Scientist: A helical methionine flanked by aromatic residues marks this site on the guanine nucleotide exchange factor MSS4 from Digenea.

The target is: MAAIKATQQNGSVHGITNGEGRNLFDVCCPRCSSIVLKKCSANFTIKQQSLPVYAKKSELTNPTNEFPTDLLDQFWSVNDMYTFENVGFTHDVNSLRYLTCADCELGPIGFQDTNEGPPKVYYVALSRTTHKPSDSTESQ

The starting 80-residue minibinder is: NELFRYLEEDEELLDEIKSKGYEAPESEIEELREGIEFLKEIIESGEYKSVSSGGYTELDIERMYLQLNAMLKRIIRRNQ

In silico complex, binder last:
Amino acid sequence: MAAIKATQQNGSVHGITNGEGRNLFDVCCPRCSSIVLKKCSANFTIKQQSLPVYAKKSELTNPTNEFPTDLLDQFWSVNDMYTFENVGFTHDVNSLRYLTCADCELGPIGFQDTNEGPPKVYYVALSRTTHKPSDSTESQ
Amino acid sequence: NELFRYLEEDEELLDEIKSKGYEAPESEIEELREGIEFLKEIIESGEYKSVSSGGYTELDIERMYLQLNAMLKRIIRRNQ
Repeated sequence: MAAIKATQQNGSVHGITNGEGRNLFDVCCPRCSSIVLKKCSANFTIKQQSLPVYAKKSELTNPTNEFPTDLLDQFWSVNDMYTFENVGFTHDVNSLRYLTCADCELGPIGFQDTNEGPPKVYYVALSRTTHKPSDSTESQ
Repeated sequence: NELFRYLEEDEELLDEIKSKGYEAPESEIEELREGIEFLKEIIESGEYKSVSSGGYTELDIERMYLQLNAMLKRIIRRNQ
């Protein structure tokens, strides 16, 4: 594993954003490591949002289910679904659509508020993903 | 406009898989082909813009796009 020490769970924003606020590293599923967002494709955003703790997709889409939530405030914002490498949506629960990893179905790793926009904005939680450097092999 | 771009991306990815001969189960390739055809029919119909009930919504189209797109990209990454 060639991971850089700066790839922390819910850690400091310093060292994972560039000078324009974009992700320096690929944003990956913490369970299966599939890439969700390539480096430099999303913007760091402060936004308060409660998300359910990890649950099965079917449980997330049932509005009568109650489950604990985490209040989160750090997200990678994305304005175009074209940007995602690997994401799935639940059906809306009220106005919220939860994002999951399409490969292993771990979720929620993010959300979309269907009342927000246009333009539409999708959010991927920093604390629910890992941030690993792109291929460390020199591309030249 | 954006929805047509989504369709174009999925079509291009499927074309890449076919032209480069990437390995994938035949049932998976057929599922992708059928899904893209279905998505194309829905987008071209324009019925998702109607307020009438019982049709696919724009959000339904977006869900179908993401599902197909992730499958296509996974095949490509697996073969590179």

How do they meet?

Colleague: That methionine, target M81, touches E62, Y65 and L66 on the binder's third helix, while the first helix reaches target Y82. All structures and effects of replacements here are inferred from predictions, not measured.

Scientist: What happens with E62I/A70L?

Colleague: Binder E62 also forms salt bridges with target R97 and K120, and A70 grazes target E85, N86 and A102. The variant underperforms badly in silico, with no reliable pose. Lost charge and added bulk could both contribute.

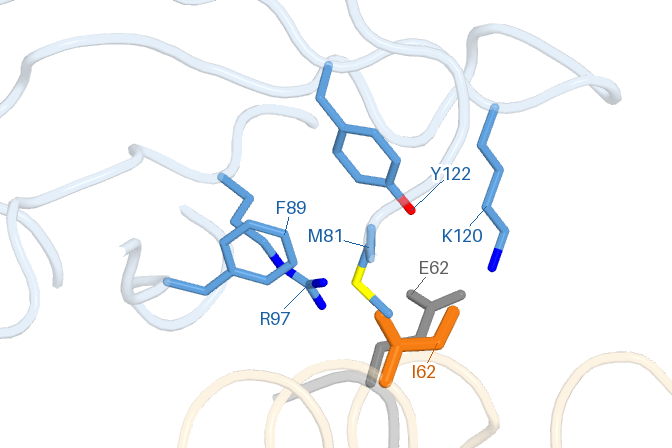
E62I overlaid on the earlier pose near target M81, R97 and K120, with the old side chain gray, the new orange and target residues blue. The close-ups each come from a single predicted structure, whose polar contacts are dashed; only those that persist from model to model count as bonds in the text.

Scientist: And E62L/A70L?

Colleague: The same contacts are at stake, and the modelled interaction gets much weaker. The binder finds no convincing placement; leucine cannot form those salt bridges either.

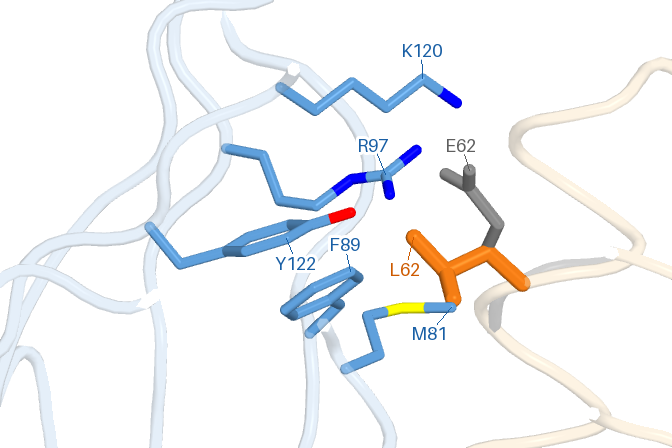
E62L overlaid on the earlier pose near target M81, R97 and K120.

Scientist: What about E9I, on the first helix?

Colleague: Binder E9 rests against target Y82. This variant outperforms the start in silico and becomes the running best. I9 keeps that contact, and binder L59 gains one with target F89. A nonpolar neighbor probably suits the tyrosine ring.

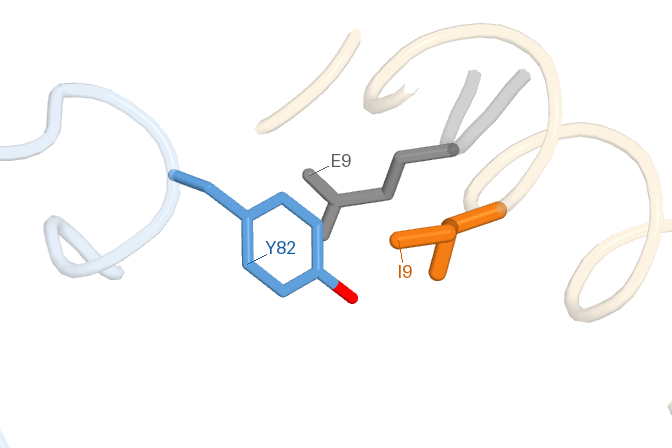
E9I beside target Y82.

Scientist: From there, I9Q/R77M?

Colleague: Binder I9 touches target Y82, and R77 pairs with target E85. The modelled interaction weakens sharply. Q9 still meets the ring, but M77 only brushes E85, and first-helix contacts shift. Either replacement could be responsible.

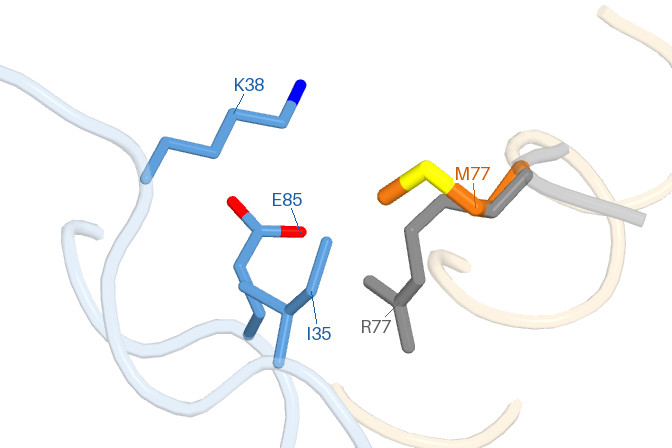
R77M near target I35, K38 and E85.

Scientist: What does A70V do alone?

Colleague: Binder A70 makes only glancing contact with target E85, N86 and A102. Valine underperforms by a wide margin in silico. It presses against A102, while binder L66 loses target V87 and binder K73 stops packing against target Y82. The extra bulk may displace the helix.

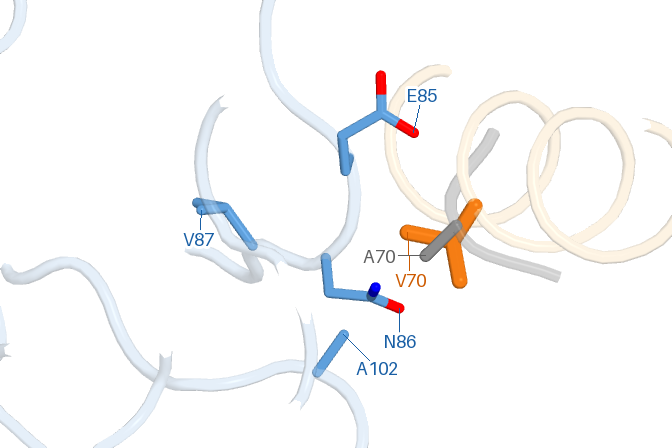
A70V among target E85, N86, V87 and A102.

Scientist: How does I9Q/Y65E fare?

Colleague: Binder I9 and Y65 lie against target Y82 and M81, respectively. The modelled interaction gets far weaker, and no dependable pose emerges. Both replacements remove nonpolar surface, which may explain it.

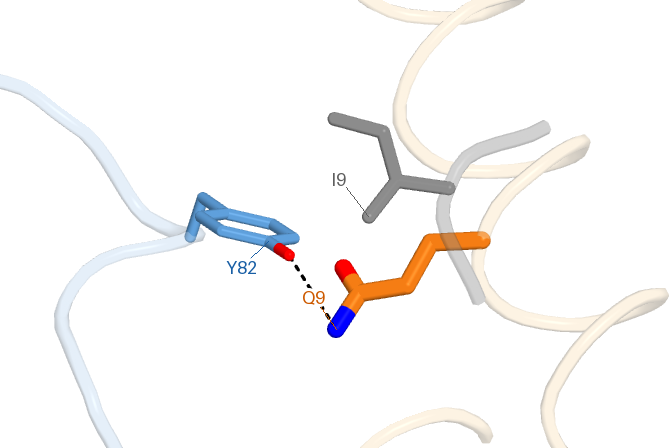
I9Q beside target Y82.

Scientist: And K73M/R74Y?

Colleague: Binder K73 hydrogen-bonds to the backbone of target Y82 and F84 and pairs with target E85; R74 pairs with target D103. In silico, the variant greatly underperforms. Its placement is uncertain, plausibly because this acidic patch loses two positive partners.

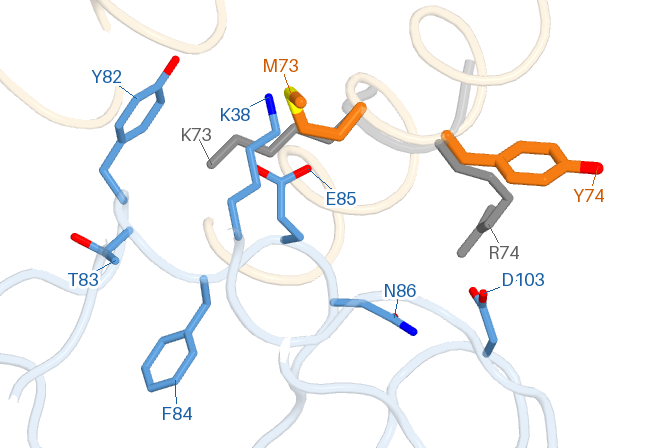
K73M/R74Y overlaid on the earlier pose near target Y82, F84, E85 and D103.

Scientist: What about E62I by itself?

Colleague: Binder E62 touches target M81 and F89 and bridges to target R97 and K120. The modelled interaction again gets much weaker, without a trustworthy pose. This replacement is therefore damaging even with A70 intact, probably through the lost salt bridges.

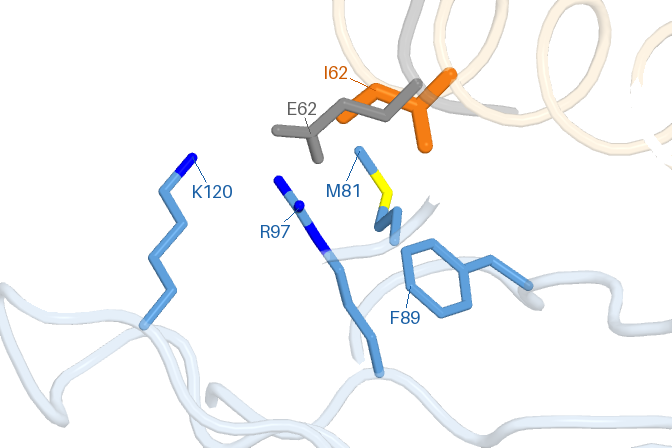
E62I near target M81, F89, R97 and K120.

Scientist: What comes of E8K/Q67D?

Colleague: Neither original binder residue contacts the target consistently. The pair outperforms the running best in silico and is carried forward. D67 forms a salt bridge with target K57, while K8 has no steady partner. First-helix contacts rearrange, with binder R5 reaching target D80. The new charge pairs may help, though neither replacement is isolated.

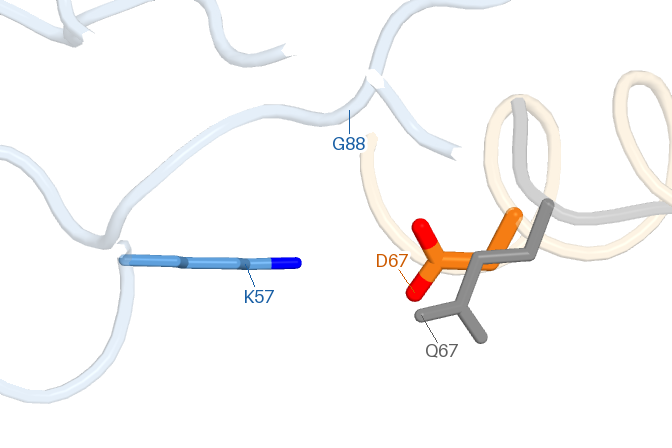
Q67D near target K57 and G88.

Scientist: And E62D?

Colleague: Binder E62 still contacts target M81, R97 and K120. With aspartate, the modelled interaction gets weaker. D62 retains both salt bridges and touches target M81 and F89, so the contacts don't explain the decline. Glutamate's longer reach may allow better geometry.

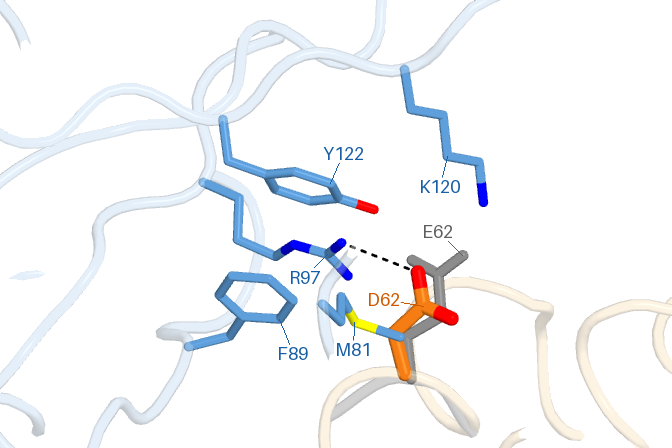
E62D near target M81, F89, R97 and K120.

Scientist: What does L66Y do?

Colleague: Binder L66 nestles against target M81 and F89. Tyrosine underperforms severely in silico, leaving the pose unresolved. A larger ring with a polar tip probably fits this nonpolar spot poorly.

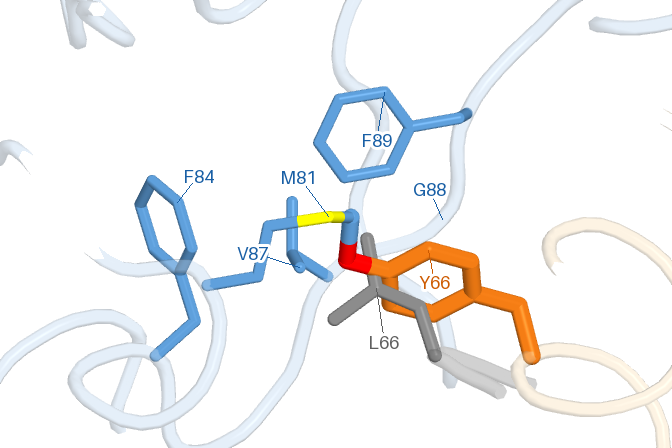
L66Y among target M81, F84, V87 and F89.

Scientist: How about Y6H/R63D?

Colleague: Binder Y6 hydrogen-bonds to target D80 and the M81 backbone; R63 lies along target F89 and H91, hydrogen-bonding to the latter. The modelled interaction weakens greatly. H6 keeps the D80 bond but loses the backbone one, D63 trades H91 for a salt bridge with target R97, and binder D67 loses target K57. Any of those losses might matter.

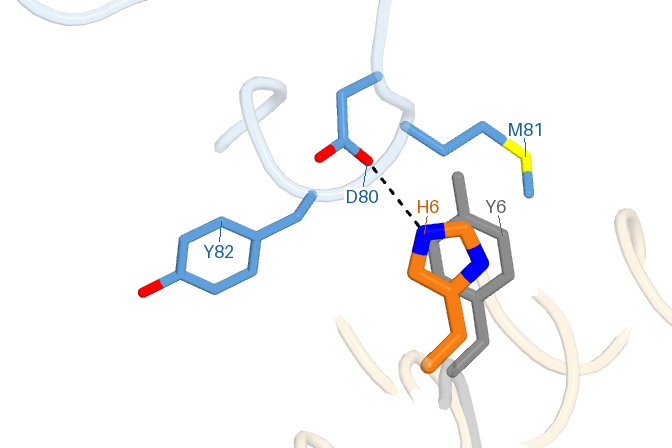
Y6H beside target D80, M81 and Y82.

Scientist: And L59H?

Colleague: Binder L59 touches target R97 and T114, its backbone hydrogen-bonding to R97. The modelled interaction gets stronger, making this the running best. H59 hydrogen-bonds to target D92 and R97 and still meets T114. Histidine plausibly suits this polar edge by combining packing with hydrogen bonding.

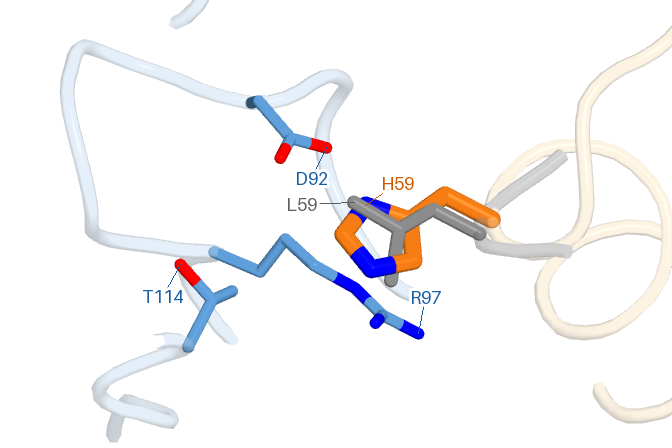
L59H near target D92, R97 and T114.

Scientist: What happens with Y6K/Y65F?

Colleague: Both binder tyrosines touch target M81, and Y6 bonds to its backbone and to target D80. The variant underperforms heavily in silico. K6 pairs with D80 but loses the backbone bond, F65 shifts to target Y82, and binder K73 and R74 lose some packing. With contacts gained as well as lost, the cause is unclear.

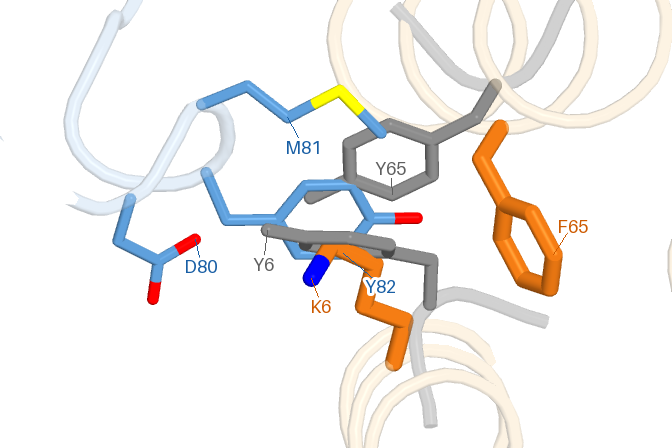
Y6K/Y65F near target D80, M81 and Y82.

Scientist: And R63L/A70S?

Colleague: Binder R63 contacts target F89 and H91, while A70 skims target E85, N86 and A102. A much weaker modelled interaction results. L63 keeps the packing without the H91 hydrogen bond, S70 bonds to the backbone of target V87, and binder H59 loses some packing. The missing bond or a nudged helix could be responsible.

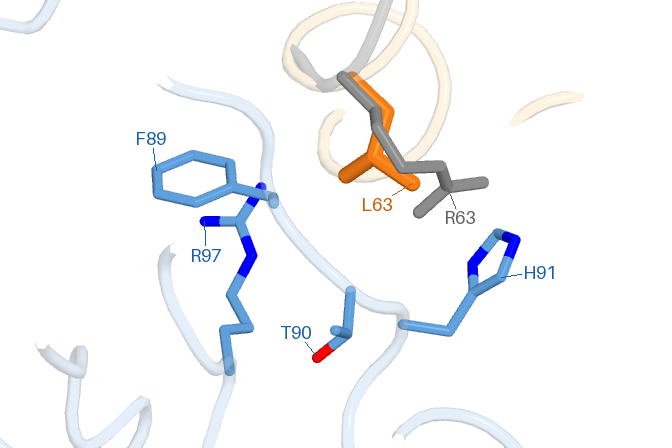
R63L near target F89, H91 and R97.

Scientist: What about E58N/D60T?

Colleague: Binder E58 pairs with target K120, and D60 just reaches target H91. This variant underperforms in silico. Neither new residue holds a steady contact, so the lost salt bridge is a plausible, unisolated cause.

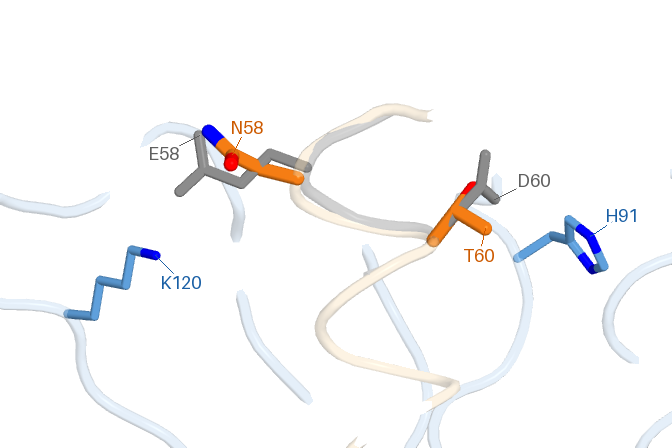
E58N/D60T near target H91 and K120.

Scientist: How does Y6V/A70N do?

Colleague: Binder Y6 bonds to target D80 and M81; A70 sits lightly by target E85, N86 and A102. The modelled interaction gets far weaker. V6 retains only M81 packing, and binder E2 approaches the like-charged D80. N70 bonds to the backbone of target N86 and V87, which apparently cannot offset the losses or its own bulk.

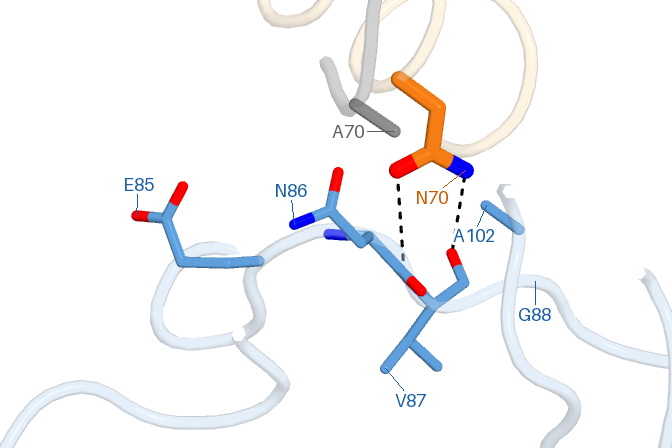
A70N among target N86, V87 and A102.

Scientist: And L66F/A70N?

Colleague: Binder L66 contacts target M81, F84 and F89, with A70 grazing the neighboring loops. In silico, the pair underperforms by a long way. F66 keeps those partners and N70 makes little contact, but binder Y65 loses target M81 and binder K73 loses target Y82. The larger side chains may prop the helix away.

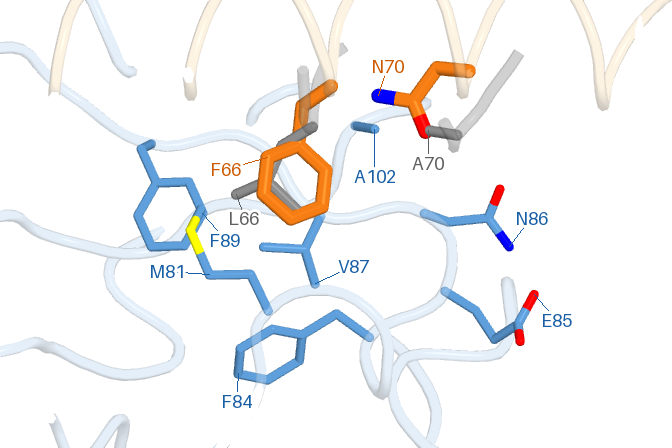
L66F/A70N near target M81, F84, N86, F89 and A102.

Scientist: What about H59L/Y65L?

Colleague: Binder H59 hydrogen-bonds to target D92 and R97, and Y65 leans on target M81. The modelled interaction gets stronger, and both replacements stay. L59 packs against target D92, R97 and T114, while the L65 backbone and binder D10 hydrogen-bond to target Y82. Only Y65L separates this variant from the running best before L59H, so it earns credit, perhaps for letting the binder settle around Y82.

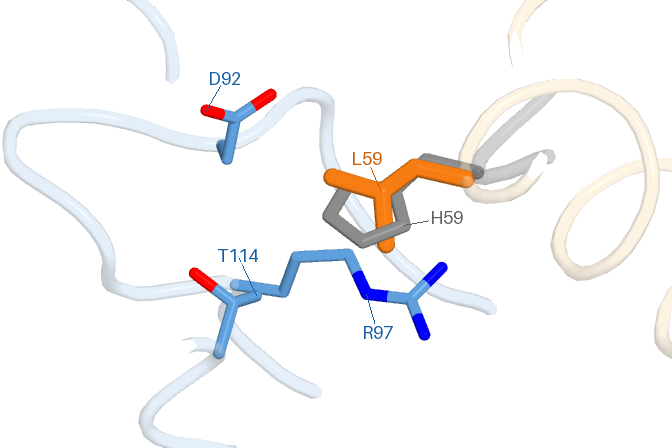
H59L near target D92, R97 and T114.

Scientist: Which design is best overall?

Colleague: That one, carrying E8K/E9I/Y65L/Q67D. It far outperforms the start in silico, with a confidently predicted interface.

Its sequence is: NELFRYLKIDEELLDEIKSKGYEAPESEIEELREGIEFLKEIIESGEYKSVSSGGYTELDIERMLLDLNAMLKRIIRRNQ

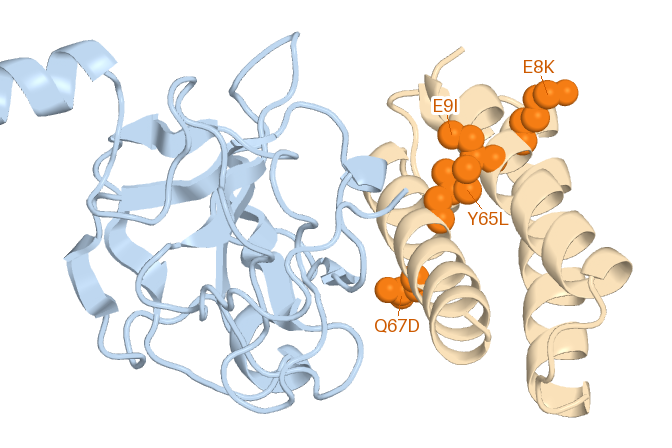
The final complex, with the target pale blue, the binder pale orange and side chains differing from the start as orange spheres.

Scientist: So what does this target want from a binder?

Colleague: The predictions favor a compact nonpolar center: binder L66 against target M81, V87 and F89, a small alanine at 70, and I9 and L65 by target Y82. Binder position 59 accepts leucine or histidine.

Around that center, they favor complementary charges, most clearly binder E62 against target R97 and K120. Combined replacements also suggest keeping binder E58 for target K120, D67 for target K57, and K73, R74 and R77 near target E85 and D103. They likewise point to residues that both pack and hydrogen-bond: binder Y6 at target D80, and R63 at target H91.

They argue against shortening E62 or making it nonpolar, putting aromatic rings at 66, or enlarging A70, even where that adds a contact.